A tryptophan near the C-terminus, followed by a serine and two prolines, is the landmark of this site on a SnoaL-like domain-containing protein from Mycobacteriaceae. Beside it lie hydrophobic strands and a helix rich in charged residues. The binder is a 94-residue helical minibinder. Every structure and binding outcome here comes from computation, not measurement.

Target: MSSVADTVRRYVQLLGSGSADELTALFTHDATVEDPVGSGVRRGHDAIRELYRRIEKQDRAVELLSLHVNGAEAAFLARLTVITDGARISIDGIDVMAFDEHARITSMRAFWSPPG

Starting binder: SDDEEEEEEILEELLEIVEEVAKEYGDVSGELVEKMKKFARSVAKLYFLFKDNKEMAKSLLEEALDIFKKDLDNPEDIEIIEKLFEKFMERIER

Predicted starting complex, target first:
Amino acid sequence: MSSVADTVRRYVQLLGSGSADELTALFTHDATVEDPVGSGVRRGHDAIRELYRRIEKQDRAVELLSLHVNGAEAAFLARLTVITDGARISIDGIDVMAFDEHARITSMRAFWSPPG
Amino acid sequence: SDDEEEEEEILEELLEIVEEVAKEYGDVSGELVEKMKKFARSVAKLYFLFKDNKEMAKSLLEEALDIFKKDLDNPEDIEIIEKLFEKFMERIER
Repeated sequence: MSSVADTVRRYVQLLGSGSADELTALFTHDATVEDPVGSGVRRGHDAIRELYRRIEKQDRAVELLSLHVNGAEAAFLARLTVITDGARISIDGIDVMAFDEHARITSMRAFWSPPG
Repeated sequence: SDDEEEEEEILEELLEIVEEVAKEYGDVSGELVEKMKKFARSVAKLYFLFKDNKEMAKSLLEEALDIFKKDLDNPEDIEIIEKLFEKFMERIER
């Protein structure tokens, strides 16, 4: 039994340690991603995969801080920490997702803002 | 991929700027040059990850600058790293 909450937890796990292919597989084939909101909409697996290729080889960690699910929609707060040679930089973001009847992601809109 | 090549190209350019700034100031210690290189690597990585949100990228790069400055005691070294950051931002924003 797959649930929206299980998909969100898997997304966060994969964002922290997974490949672009693994992340993309959570989405429906015609899914949209706007990450962040205002940067334009990516539609379909090819465009979505390119977003996650940026992350997949970076030293990083991701923590799910809160998750709220209503029906086939979820909003969650996650913390991304980027580990560089000499710095650890954390950023908090809120993602809003919609899902199909199989708990695959049909849309995602991400909100994150500058620290401080 | 094209993304990996872009990050590497940015880093190479930032490392050239490290050399330029070190030459401009003359007697820059080897220890400071190594910190400048670490800063360049951090800037390249953070910029690459967040380039689709320029306001966020700038803020994260400024936070990185603050982190690197906290490790420096000498006012001249702080001035050098600030100049380096200025040149990094000029390159990134073109």

Mutations are in the binder, and the partners they touch are in the target. Each mutant is built on, and compared with, the reference, meaning the best design so far.

We begin with R41L, in the second helix, where the arginine forms a salt bridge with the target's D85. The mutation is predicted to weaken binding greatly. Leucine hardly reaches D85, and the binder also lets go of T84, Q58 and L80, so the damage probably extends beyond one ion pair.

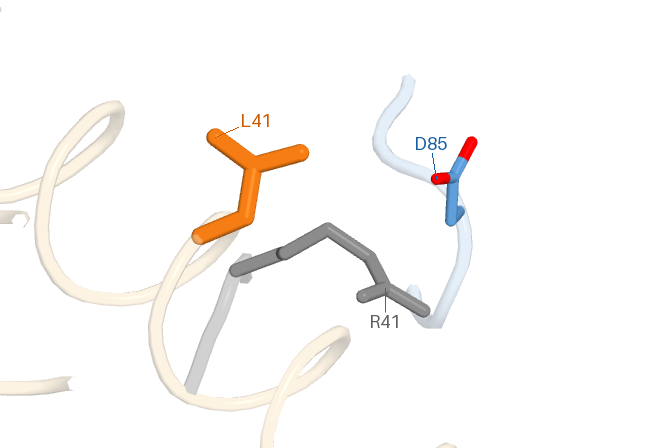
R41L beside the target's D85, with the old side chain gray, the new one orange and target residues blue. These views use one predicted model apiece and draw its polar contacts as dashes; the description keeps to bonds found in a majority of the models.

In K38P/D52W/M56L, the lysine rests on D85, the loop aspartate pairs with R42 and R54, and the third-helix methionine lies across I91, W112, S113 and P114. This mutant is expected to be far less potent. Proline keeps its contact, but tryptophan trades both salt bridges for P36, and leucine retains only I91 and P114. Lost charge pairing or a proline-strained helix could be responsible.

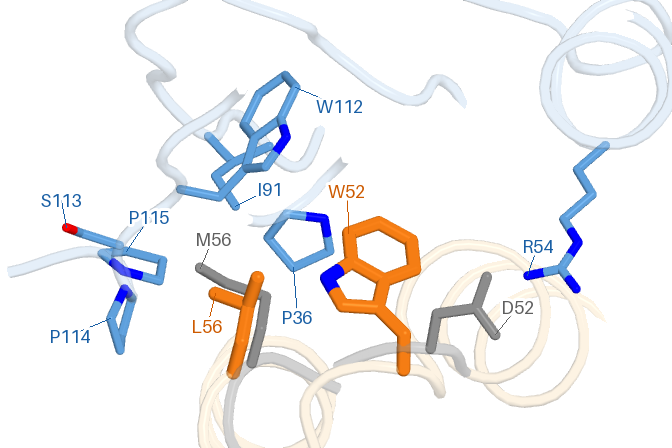
M56L and D52W near the target's P36, R54, I91 and W112.

K45V replaces a second-helix lysine lying against T84. The modelled binder holds the target more firmly, and becomes the reference. Valine touches both T84 and Q58, suggesting that a compact nonpolar group fits here better than a long charged one.

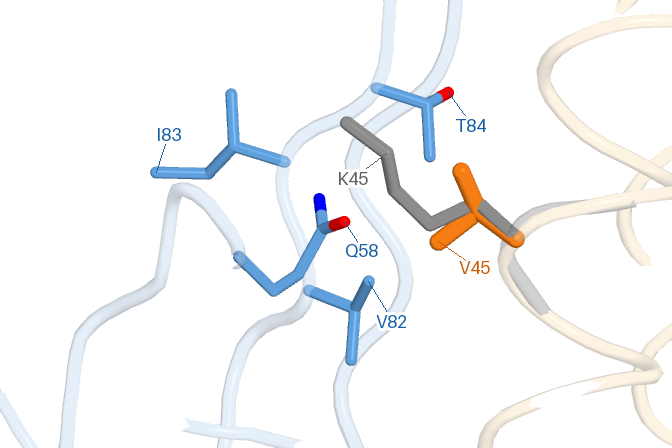
K45V with the target's Q58, V82 and T84.

F48H/L49I/S59Y changes a phenylalanine on R54, a leucine on R54, I55 and V82, and a third-helix serine on P114 and P115. The prediction is stronger binding, so all three are carried forward. Histidine stays on R54, isoleucine contacts Q58 and V82, and tyrosine covers the prolines, which generally welcome aromatic rings. The binder's F50 and N53 also gain contact with W112. No single mutation can be credited.

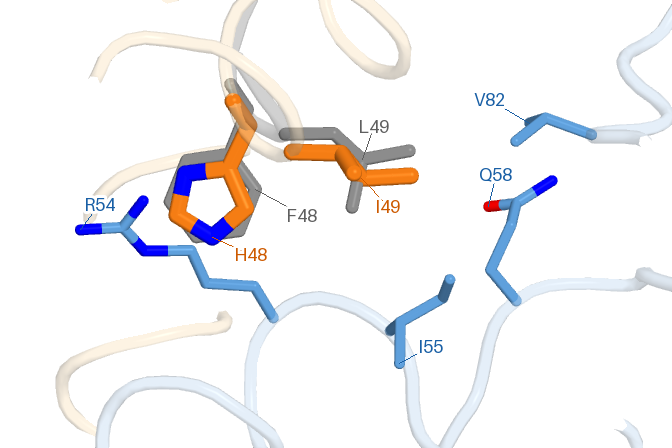
L49I and F48H among the target's R54, I55, Q58 and V82.

L60R alters a third-helix leucine seated on I89 and I91. It severely hinders predicted binding. Arginine reaches the same isoleucines, but presumably pays for placing a charge against them, and the second helix loses contacts with R54, Q58 and L80.

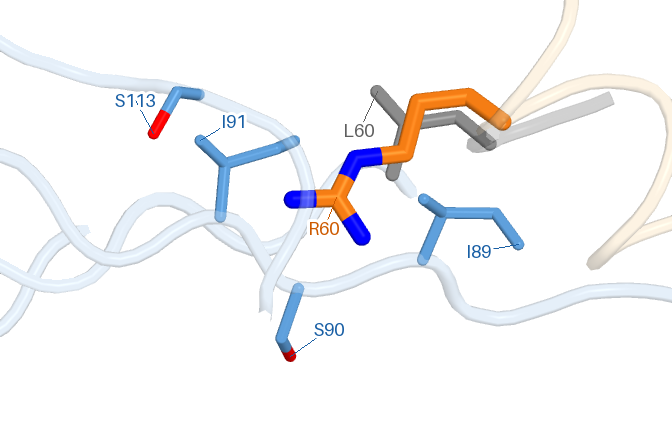
L60R against the target's I89 and I91.

D2R/D3Q sits at the start of the first helix, where D2 has no lasting partner and D3 touches R53. The pair is predicted to strengthen binding and joins the reference. Arginine forms a salt bridge with the target's E50, while glutamine hydrogen-bonds to it and lies along R53 and R54. Replacing two acids near a glutamate with complementary groups plausibly explains the gain.

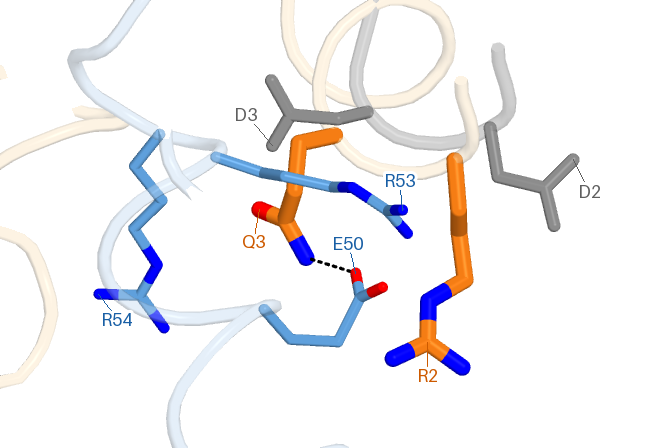
D3Q and D2R facing the target's E50, R53 and R54.

In E4Q/N53I/M56K, the glutamate only grazes K57, the loop asparagine touches P36 and hydrogen-bonds to the W112 backbone, and the methionine occupies its patch around I91. The model makes this binder much less potent. Glutamine remains marginal, isoleucine keeps the packing without the hydrogen bond, and lysine leaves I91 and bonds to the W112 backbone itself. Poorer hydrophobic coverage may contribute.

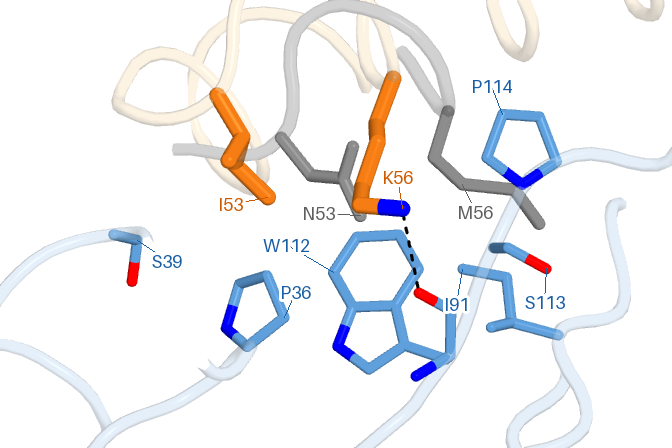
M56K and N53I around the target's P36, I91, W112 and P114.

S42D/I49V/E63R changes a serine hydrogen-bonded to T84, an isoleucine on I55, Q58 and V82, and a third-helix glutamate on I89. The computed hold is far weaker. The binder shifts, valine keeps only I55, and arginine scarcely meets I89. Aspartate adds backbone hydrogen bonds but brings its charge close to the target's D85, so repulsion and lost packing are both suspects.

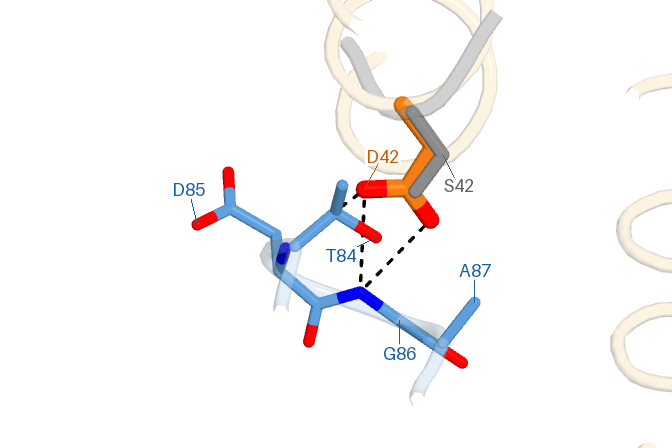
S42D beside the target's T84, D85 and G86.

R2N/H48Y/E55D involves the arginine paired with E50, the histidine on R54 and a third-helix glutamate on P114. We expect it to bind less strongly. Tyrosine and aspartate keep their partners while asparagine finds none, making the missing salt bridge the likeliest cause.

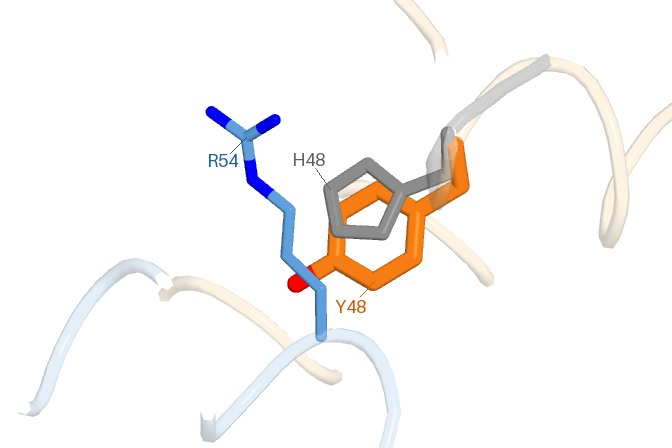
H48Y against the target's R54.

L46I/M56L changes a second-helix leucine on V82 and I89, along with the methionine spanning I91 to P114. The combination is roughly neutral in the prediction, and the reference stands. Isoleucine gives up V82, but leucine keeps all the methionine's partners. That tolerance hints that K38P or D52W caused the earlier triple mutant's loss, although the background differs.

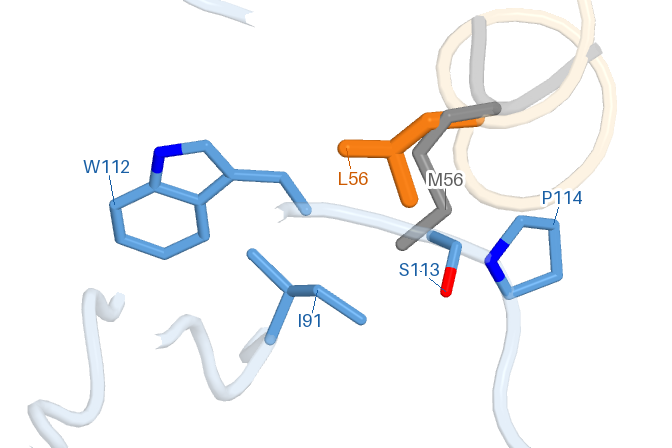
M56L with the target's I91, W112, S113 and P114.

A64L enlarges a third-helix alanine that just brushes I89. Binding is predicted to weaken sharply. Leucine only skims A87 and I89, while the binder's L46 loses I89 and its I49 loses I55. The added bulk may disturb how the helices sit together.

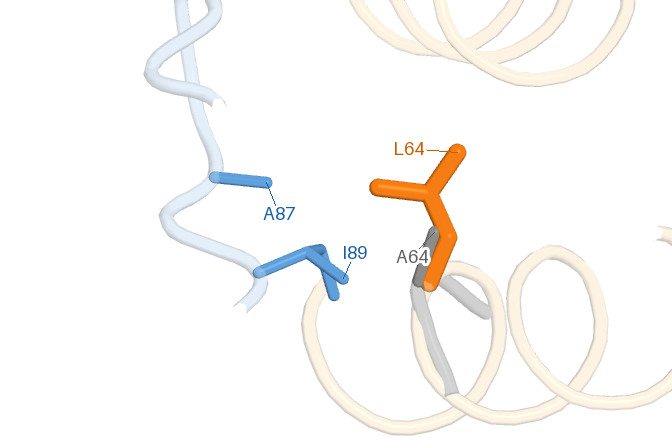
A64L near the target's A87 and I89.

E63R now appears alone, reversing the charge of the glutamate on I89. The binder should be about equally potent by the model, and the mutation is not kept. Arginine makes little contact, while the binder's I67 picks up I89. The binder's R41 loses its salt bridge, so that bond appears dispensable here. This result also points toward S42D or I49V in the mutant that included E63R.

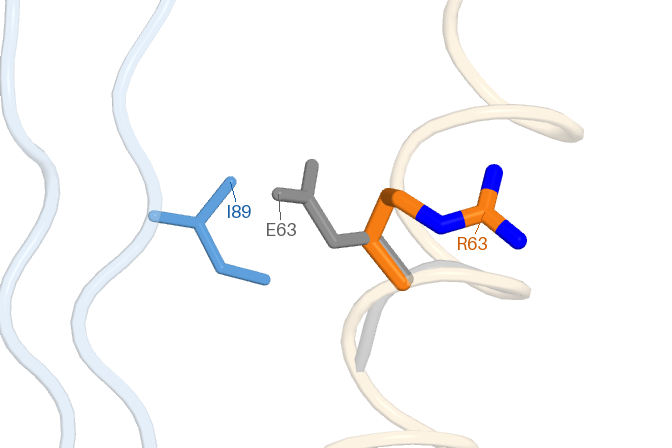
E63R beside the target's I89.

D52K/E55R/I67S changes the aspartate bridging R42 and R54, the glutamate on P114 and a third-helix isoleucine on A87. The predicted grip is much weaker. No reliable placement emerges, so new contacts cannot be read, though a lysine facing two arginines would probably be repelled.

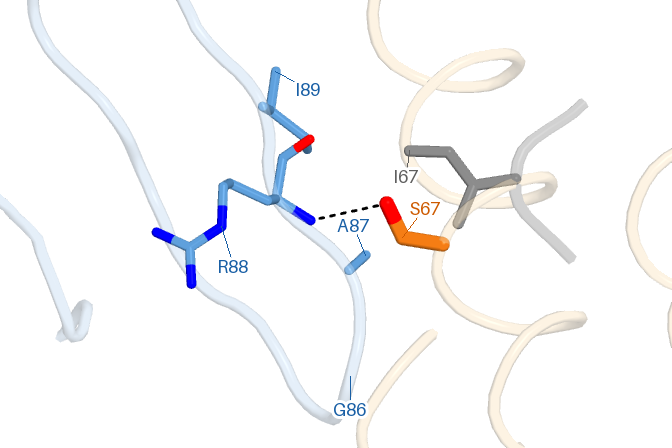
I67S with the target's G86, A87, R88 and I89.

K38M replaces the second-helix lysine resting on D85. The mutant is expected to bind far less strongly. It docks differently, with methionine just grazing W112. The positive charge may help position the binder near D85, but the contacts do not explain so large a move.

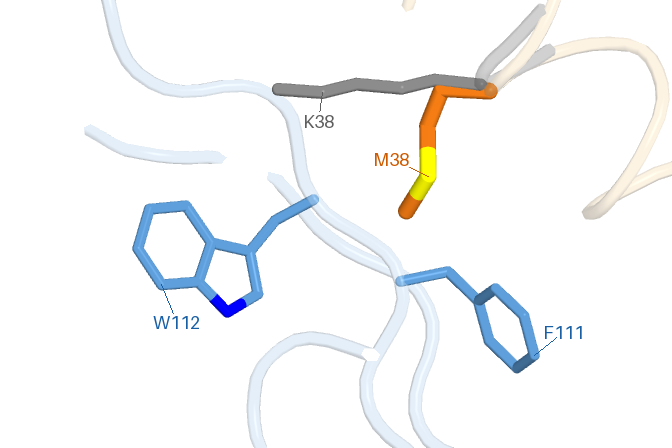
K38M near the target's F111 and W112, with the old binder laid onto the new pose.

E4D shortens the first-helix glutamate that grazes K57. It is essentially neutral for computed binding and is left behind. Aspartate does form a salt bridge with K57, but such a peripheral pair may be worth little in water.

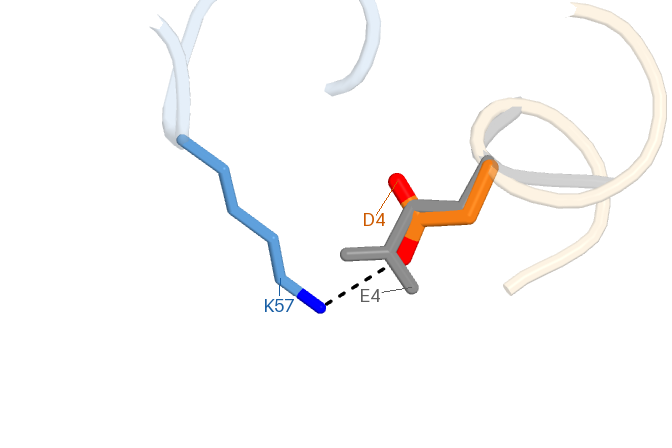
E4D beside the target's K57.

D52G/L60W changes the aspartate between R42 and R54 and the leucine on I89 and I91. A large loss of binding is predicted. Glycine has no partner. Tryptophan extends to W112, S113 and P114 and hydrogen-bonds to the S90 backbone, but the binder's F50 leaves L80 and V82. Crowding, the lost salt bridges or both may outweigh the extra contact.

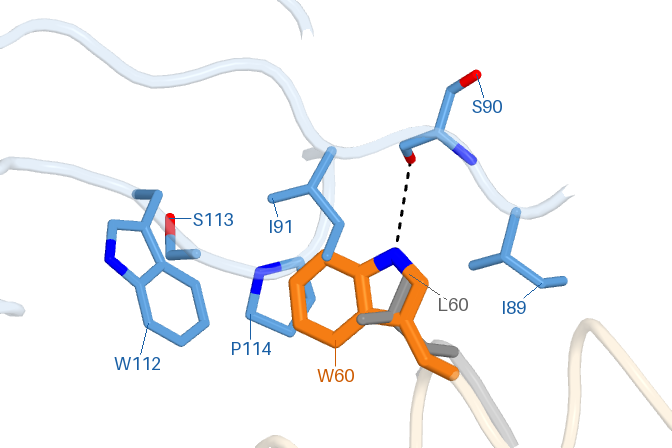
L60W among the target's I89, S90, I91 and W112.

R2Y/N53L/E63S replaces the arginine on E50, the asparagine on P36 and W112, and the glutamate on I89. This mutant is modelled as less potent. Tyrosine has no stable contact, leucine preserves packing without the backbone hydrogen bond, and serine hardly reaches I89. The two lost polar interactions are plausible causes, though neither is tested alone.

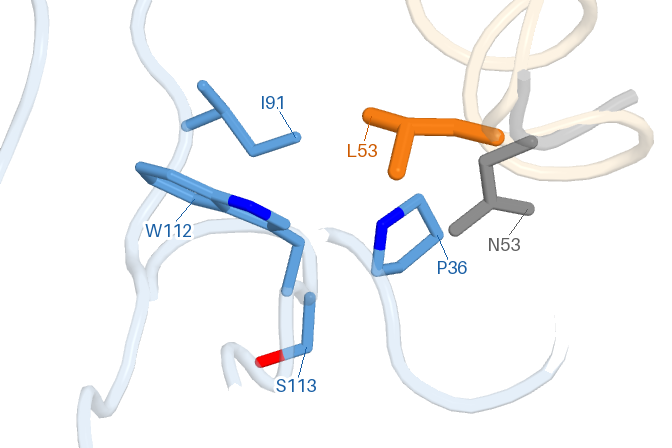
N53L with the target's P36, I91, W112 and S113.

The best design overall therefore carries D2R/D3Q/K45V/F48H/L49I/S59Y. It is predicted to bind far better than the start, with a confidently modelled interface.

Final binder: SRQEEEEEEILEELLEIVEEVAKEYGDVSGELVEKMKKFARSVAVLYHIFKDNKEMAKYLLEEALDIFKKDLDNPEDIEIIEKLFEKFMERIER

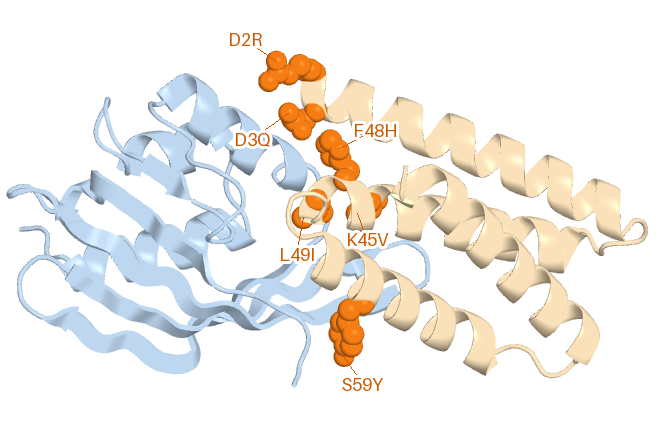
The final complex, with the target pale blue, the binder pale orange and the side chains that differ from the start as orange spheres.

The predictions favor a hydrophobic center over the target's L80, V82, I89, I91 and W112, supplied by the binder's L46, I49, F50, M56 and L60. Similar aliphatic groups seem tolerated at 46 and 56. Binder position 45 prefers valine to lysine against the target's Q58 and T84, and tyrosine at 59 is compatible with its two prolines.

Around that center, the models favor matched polar groups: binder R2 and Q3 for the target's E50, binder D52 for its R42 and R54, binder N53 for its W112 backbone, and binder K38, R41 and S42 for its T84 and D85. Much of this rests on combined mutations, and binder positions 4 and 63 look more permissive. The predictions argue against charge on the hydrophobic center, extra bulk at binder position 64, nonpolar replacements at 38 or 41 and, more tentatively, an acid beside the target's D85 or loss of the binder's acid at 52.